# Side-chain replacements in a nanobody against a YqcC-like protein

The target is a YqcC-like domain-containing protein from Halothiobacillus, and the sequence used may cover only one domain. Its site spans helices and loops, where arginines lie beside hydrophobic side chains and accessible backbone groups.

Target sequence: MSLKAPAPSDLFTLLDEIAYTLREIGLNTERPSDAALASTAPFCFDTLEFHAWLEWVFLPRMQQTIEHERNLAAPCSIAPLAEYQFATYAEPTHHLLALLTELDTQINAYFDFPAENQI

Starting nanobody sequence: QVQLQESGGGLVQPGGSLRLSCAASGFTLGDYDMSWVRQAPGEGREWVSDIDWHLDLIFYADSVKGRFTIARDNVKNTLYLLMDSLKSDDTAVYYCARKSPGTYNDVEDFDHWGQGTQVTVSS

Modelled complex:
Amino acid sequence: MSLKAPAPSDLFTLLDEIAYTLREIGLNTERPSDAALASTAPFCFDTLEFHAWLEWVFLPRMQQTIEHERNLAAPCSIAPLAEYQFATYAEPTHHLLALLTELDTQINAYFDFPAENQI
Amino acid sequence: QVQLQESGGGLVQPGGSLRLSCAASGFTLGDYDMSWVRQAPGEGREWVSDIDWHLDLIFYADSVKGRFTIARDNVKNTLYLLMDSLKSDDTAVYYCARKSPGTYNDVEDFDHWGQGTQVTVSS
Repeated sequence: MSLKAPAPSDLFTLLDEIAYTLREIGLNTERPSDAALASTAPFCFDTLEFHAWLEWVFLPRMQQTIEHERNLAAPCSIAPLAEYQFATYAEPTHHLLALLTELDTQINAYFDFPAENQI
Repeated sequence: QVQLQESGGGLVQPGGSLRLSCAASGFTLGDYDMSWVRQAPGEGREWVSDIDWHLDLIFYADSVKGRFTIARDNVKNTLYLLMDSLKSDDTAVYYCARKSPGTYNDVEDFDHWGQGTQVTVSS
């Protein structure tokens, strides 16, 4: 498999599509409290549901990381976490999960991590 | 009462190695997103590396990728920067900084800084 590395604009478009899809399926939220956002637990699991963490923590920080050209040290793997978390959601999350799967692929290509088919 | 104290800087020859330490007090370091930032003489601050607890991710600047390693020891409440293959361009004061909690839309929002430790790389 040989894919062209994405441009930052490709990544920003995908982040926007994820945010839009969250809204379309009714998973967008009001801004969490300052205390909830200041959680000391990984993924804010004690104060935020996964879709709120995605909307208010993951997406904004990832956009900032790309804008400031900060190189990721290890591959992004958000899609397996999302698949596990969405398994209990009543909402139609299949498209959202597909976008997060694509995000992993494009982010890892952008930061030049070996794909699973590198030998 | 939040304090960050860097140590481990010094004079080193090109190709050498150093380990910087940042001892944290007044807070649990492992609960926060932390960064190393450096400032060479007469220049602005240059971000070096992040350890982002809330995303469980680590980041490096292009200029140090493959040569520097950020790490932390939660038992000692200390952040580290392991620097290998040092070059003259790495000469700077190195600071550790704590990212402000809850400001995920601004990677440059820090609420506490250490006083810095000097690293000088010269032949």

All structures and binding effects here are computed rather than measured, and may be mistaken. Numbering is sequential along each chain and follows no antibody scheme. Every replacement is in the nanobody, and each variant is compared with the reference, the best design up to that point.

## Methionine in place of Leu57

Methionine in place of Leu57, when placed in the starting design, is predicted to be strongly unfavorable to binding. This CDR2 leucine rests against target Leu72. Methionine is also hydrophobic, though longer and more flexible, yet the variant has no reliable modelled position on the target, so its contacts offer no explanation.

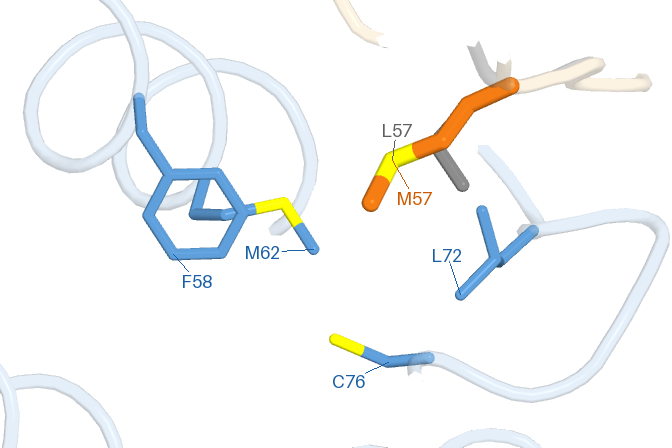
Methionine in place of Leu57 near target Phe58, Met62, Leu72 and Cys76, with the old side chain gray, the new one orange and target residues blue. Here and below, any dashes link polar atoms that lie close in one sampled model; a bond that most other predictions lack is treated as absent in the text.

## Asparagine in place of Val107

Against the reference, the variant with asparagine in place of Val107 loses heavily on predicted affinity. The CDR3 valine lies against target Arg61, Gln64, His68 and Arg70, and its backbone hydrogen-bonds to Gln64 and Arg70. With asparagine the docking becomes uncertain, perhaps because a polar amide is costly to bury here.

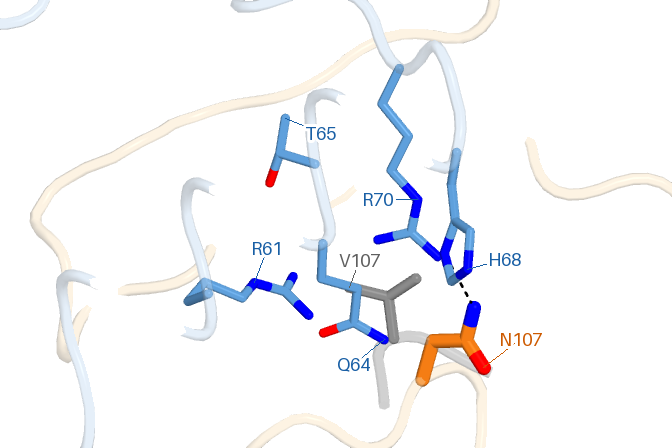
Asparagine in place of Val107, among target Arg61, Gln64, Thr65, His68 and Arg70.

## Glycine in place of Asp31

For glycine in place of Asp31, predicted binding deteriorates sharply. The CDR1 aspartate contacts target Thr40. Glycine removes that side chain and may loosen the loop, and in this background no dependable complex emerges.

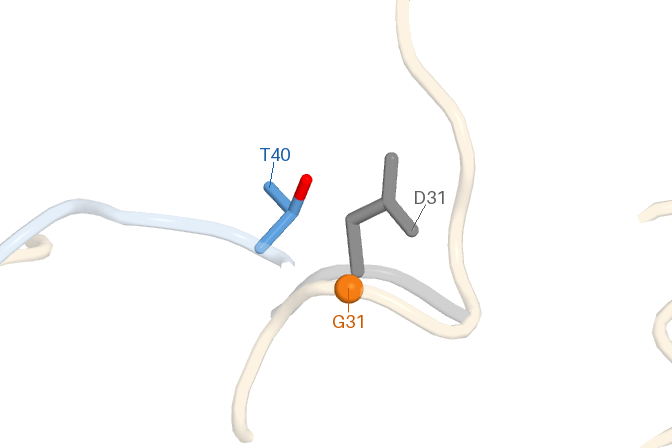
Glycine in place of Asp31, beside target Thr40.

## Aspartate in place of Lys99

Aspartate in place of Lys99 seems highly unfavorable to modelled binding. The CDR3 lysine sits near target Arg61 and Arg70, which share its positive charge, so an acid looks complementary. The variant nevertheless has no well-defined binding mode, suggesting that the lysine has another role, possibly in supporting the nanobody's own loops.

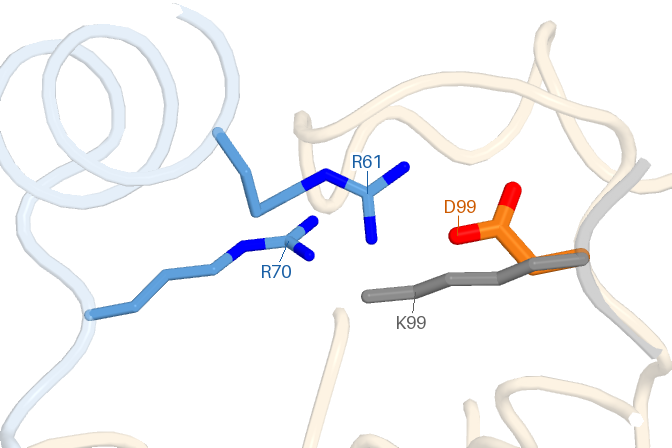
Aspartate in place of Lys99, overlaid on the reference pose near target Arg61 and Arg70.

## Leucine in place of His54

The variant with leucine in place of His54 falls far behind the reference on computed affinity. This CDR2 histidine hydrogen-bonds to the backbone of target Ser39, while its own backbone bonds to target Trp53. A leucine side chain cannot form hydrogen bonds, which may explain why the variant cannot be placed with confidence.

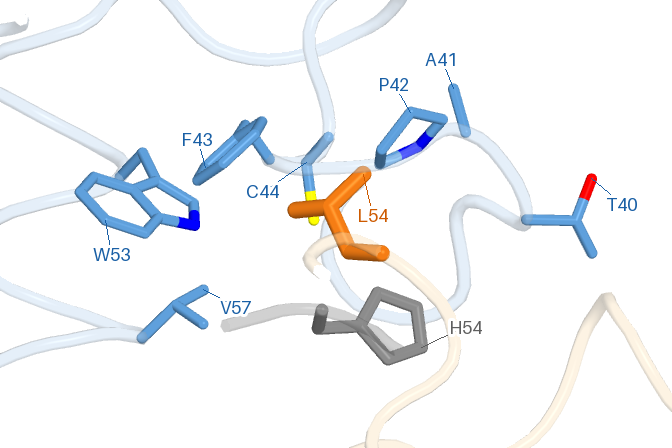
Leucine in place of His54, overlaid on the reference pose near target Thr40 to Cys44, Trp53 and Val57.

## Serine in place of Thr103

With serine in place of Thr103, predicted binding improves. Either residue at this CDR3 position hydrogen-bonds through its backbone to target Arg61. The gains appear elsewhere, as nanobody His54 adds a backbone-to-backbone hydrogen bond with target Phe43 and a contact with target Cys44. Removing threonine's methyl group may let the loops settle differently. This variant becomes the reference.

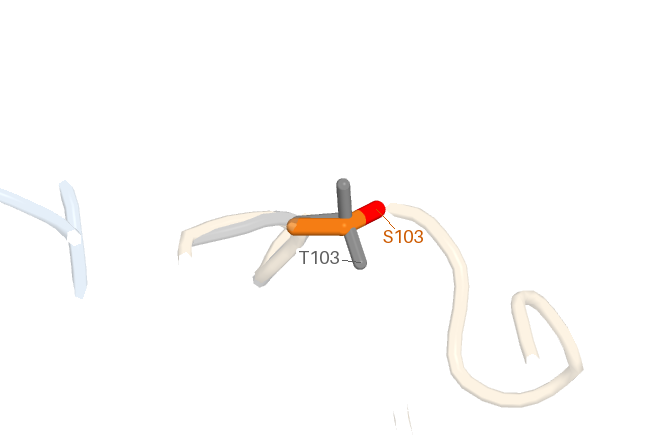
Serine in place of Thr103, with no target residue close enough to be drawn.

## Serine in place of Glu108

Serine in place of Glu108 appears inconsequential for predicted binding. The CDR3 glutamate touches target His68, whereas the shorter serine makes no consistent contact, suggesting that this interaction contributes little. The reference keeps Glu108.

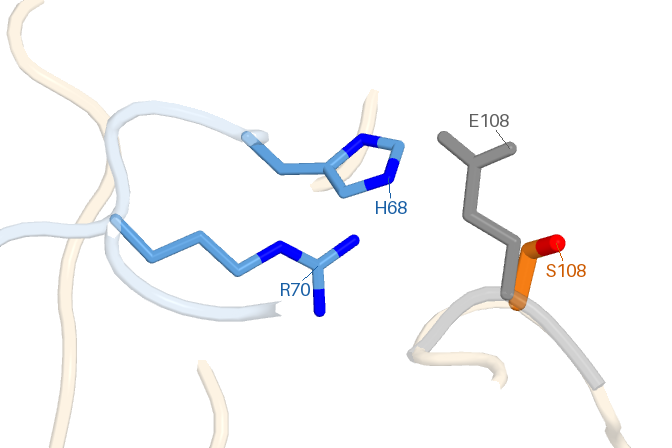
Serine in place of Glu108, near target His68 and Arg70.

## Leucine in place of Tyr104

Against the reference, leucine in place of Tyr104 loses by a wide margin on predicted affinity. The CDR3 tyrosine lies against target Leu37 and Val57, hydrogen-bonds to the Leu37 backbone, and engages target Arg61 through its own backbone. Leucine lacks both ring and hydroxyl, a plausible reason why no convincing complex results.

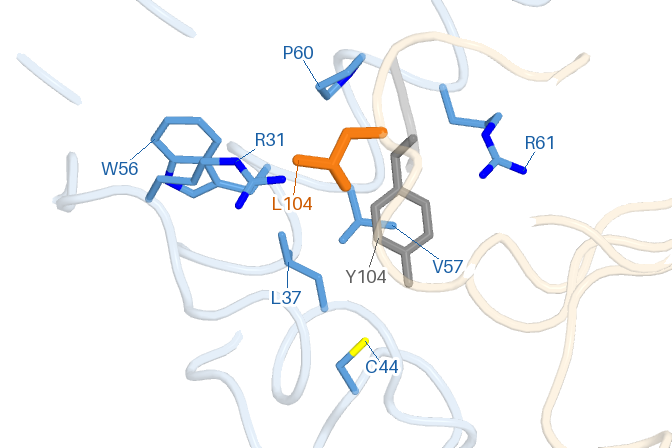
Leucine in place of Tyr104, with target residues including Leu37, Trp56, Val57 and Arg61.

## Methionine in place of Leu57, alongside Ser103

For methionine in place of Leu57 in the Ser103 reference, modelled binding improves. Leucine contacts only target Leu72, while methionine also reaches target Met62 and Cys76, apparently filling more of this hydrophobic patch. The same replacement fares far worse alongside Thr103, so its benefit seems to depend on Ser103. The reference now carries Ser103 and Met57.

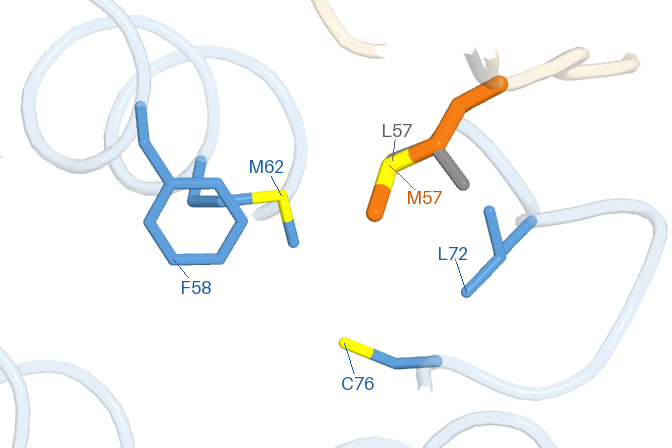
Methionine in place of Leu57, near target Phe58, Met62, Leu72 and Cys76.

## Arginine in place of Leu55

Arginine in place of Leu55 is expected to be very unfavorable to binding. The CDR2 leucine rests on target Arg61, and the variant finds no settled orientation. A positive charge probably suits neither that arginine nor its hydrophobic surroundings.

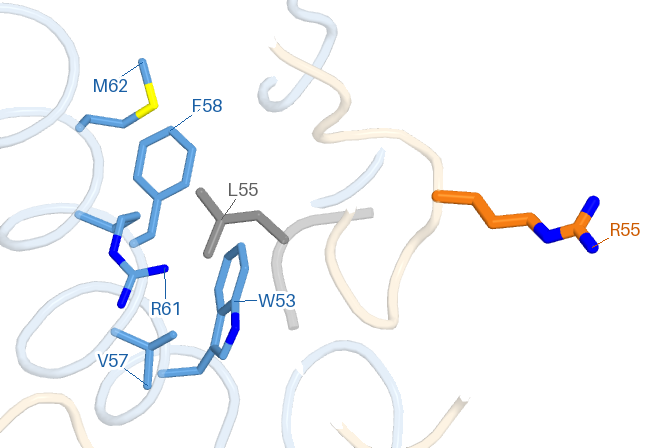
Arginine in place of Leu55, overlaid on the reference pose near target Trp53, Val57, Phe58, Arg61 and Met62.

## Glycine in place of Asp31, alongside Met57 and Ser103

Against the reference, the variant with glycine in place of Asp31 wins on predicted affinity. Where aspartate leans on target Thr40, glycine only grazes target Ser39 and Thr40. However, nanobody Tyr32 now meets Thr40, and nanobody Leu55 reaches target Met62. Given its poor result in the starting design, glycine's extra room or flexibility may help only once the interface is better supported elsewhere. Gly31 joins Met57 and Ser103 in the reference.

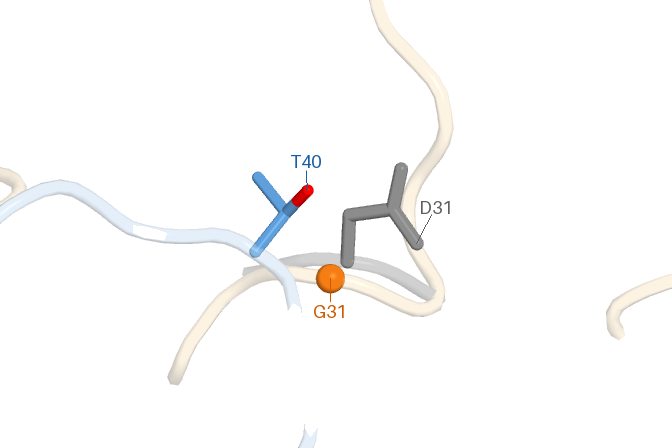
Glycine in place of Asp31, next to target Thr40.

## Aspartate in place of Gly102

With aspartate in place of Gly102, computed binding deteriorates greatly. The CDR3 glycine makes glancing contact with target Arg31, Leu37 and Ala38, while aspartate brushes target Asp34 and Ala38. Repulsion between the acids or lost backbone freedom could be responsible, though such faint contacts leave the cause open.

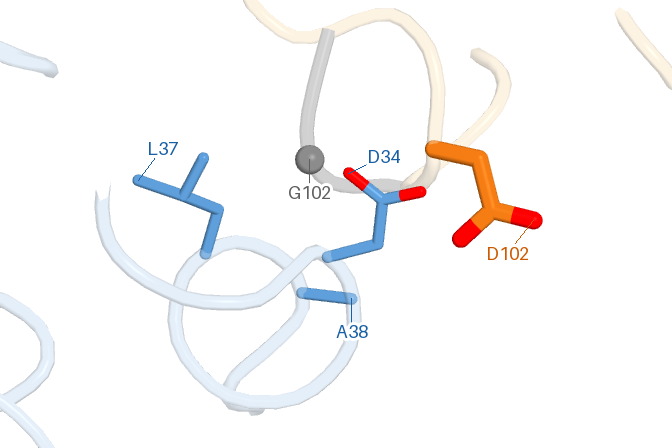
Aspartate in place of Gly102, near target Asp34, Leu37 and Ala38.

## Methionine in place of Tyr104

Methionine in place of Tyr104 seems strongly unfavorable to predicted binding. It contacts target Leu37 and Trp56, but gives up tyrosine's contact with target Val57 and its hydrogen bonds to target Leu37 and Arg61. Nanobody Leu55, Met57 and Pro101 also lose their respective contacts with target Met62, Cys76 and Ala38. As with leucine here, hydrophobicity alone appears insufficient.

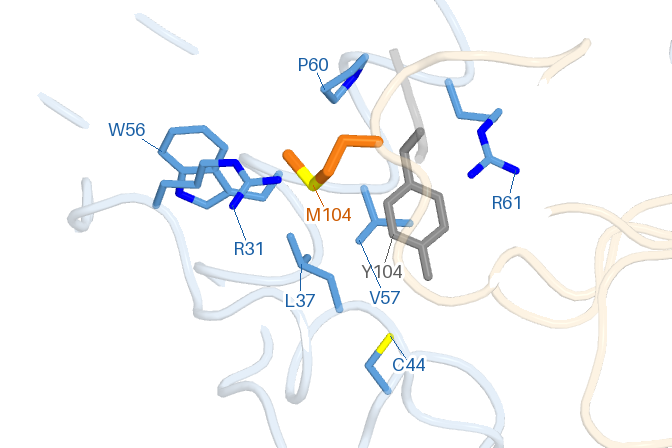
Methionine in place of Tyr104, with target residues including Leu37, Trp56, Val57 and Arg61.

## Leucine in place of His54, alongside Gly31, Met57 and Ser103

The variant with leucine in place of His54 again loses heavily on predicted affinity. In this reference, histidine touches target Cys44 as well as bonding to target Ser39 and Trp53. Leucine leaves the docking unresolved in both backgrounds, consistent with a need for a hydrogen-bonding side chain.

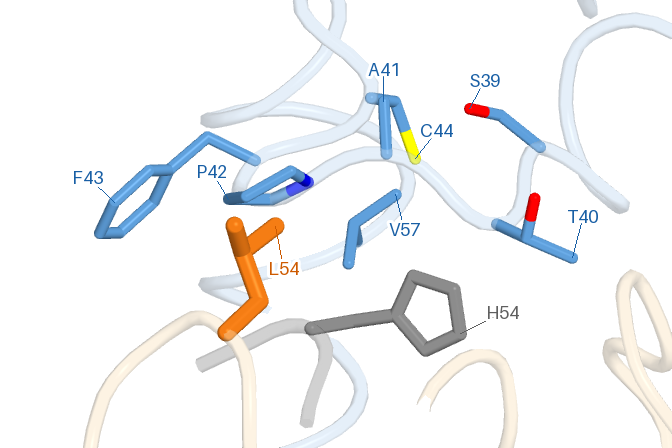
Leucine in place of His54, overlaid on the reference pose near target Ser39 to Cys44 and Val57.

## Isoleucine in place of Val107

For isoleucine in place of Val107, predicted binding holds steady. Isoleucine keeps valine's contacts with target Arg61, Gln64, His68 and Arg70, including the backbone hydrogen bond to Gln64, and also reaches target Thr65. Taken with the asparagine result, this suggests that a branched nonpolar side chain suits the position and that extra bulk adds little. The reference keeps Val107.

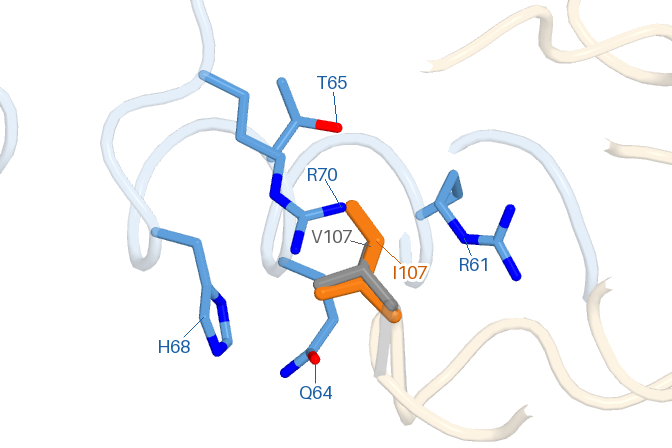
Isoleucine in place of Val107, among target Arg61, Gln64, Thr65, His68 and Arg70.

## Gly31, Met57 and Ser103 together

The best design of the series has glycine in place of Asp31, methionine in place of Leu57 and serine in place of Thr103. It is predicted to bind far better than the start, and its interface is modelled with confidence.

Final nanobody sequence: QVQLQESGGGLVQPGGSLRLSCAASGFTLGGYDMSWVRQAPGEGREWVSDIDWHLDMIFYADSVKGRFTIARDNVKNTLYLLMDSLKSDDTAVYYCARKSPGSYNDVEDFDHWGQGTQVTVSS

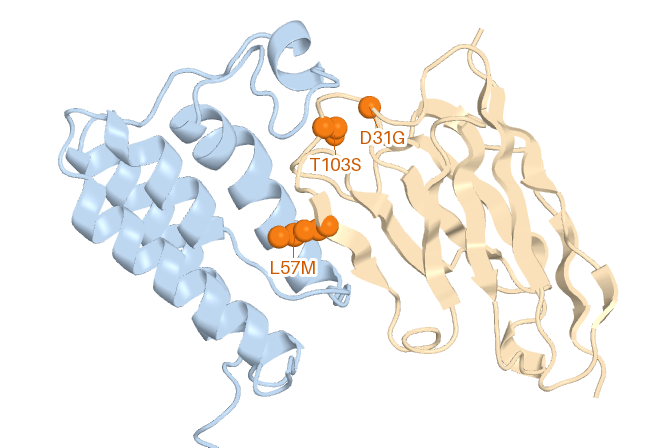
The whole final complex, with the target pale blue, the nanobody pale orange and the changed residues Gly31, Met57 and Ser103 as orange spheres.

The predictions favor a binder that meets the target's arginines with well-placed acids: nanobody Asp33 and Asp52 form salt bridges with target Arg61, and nanobody Asp50 with target Arg70. They also favor hydrogen bonds to the target's backbone, made by nanobody Trp53, His54 and Tyr104 to target Thr40, Ser39 and Leu37 respectively, and by the backbones of nanobody Ile58 and Tyr60 to target Ala73 and Asn71. Nonpolar side chains at nanobody positions 55, 57, 59 and 107 supply much of the packing.

On the nanobody, the predictions prefer serine to threonine at 103, and favor Met57 and Gly31 only in designs that already carry it. They weigh against aliphatic substitutes for His54 or Tyr104, a positive charge at 55, a polar amide at 107, and aspartate at 99 or 102, even with target arginines nearby.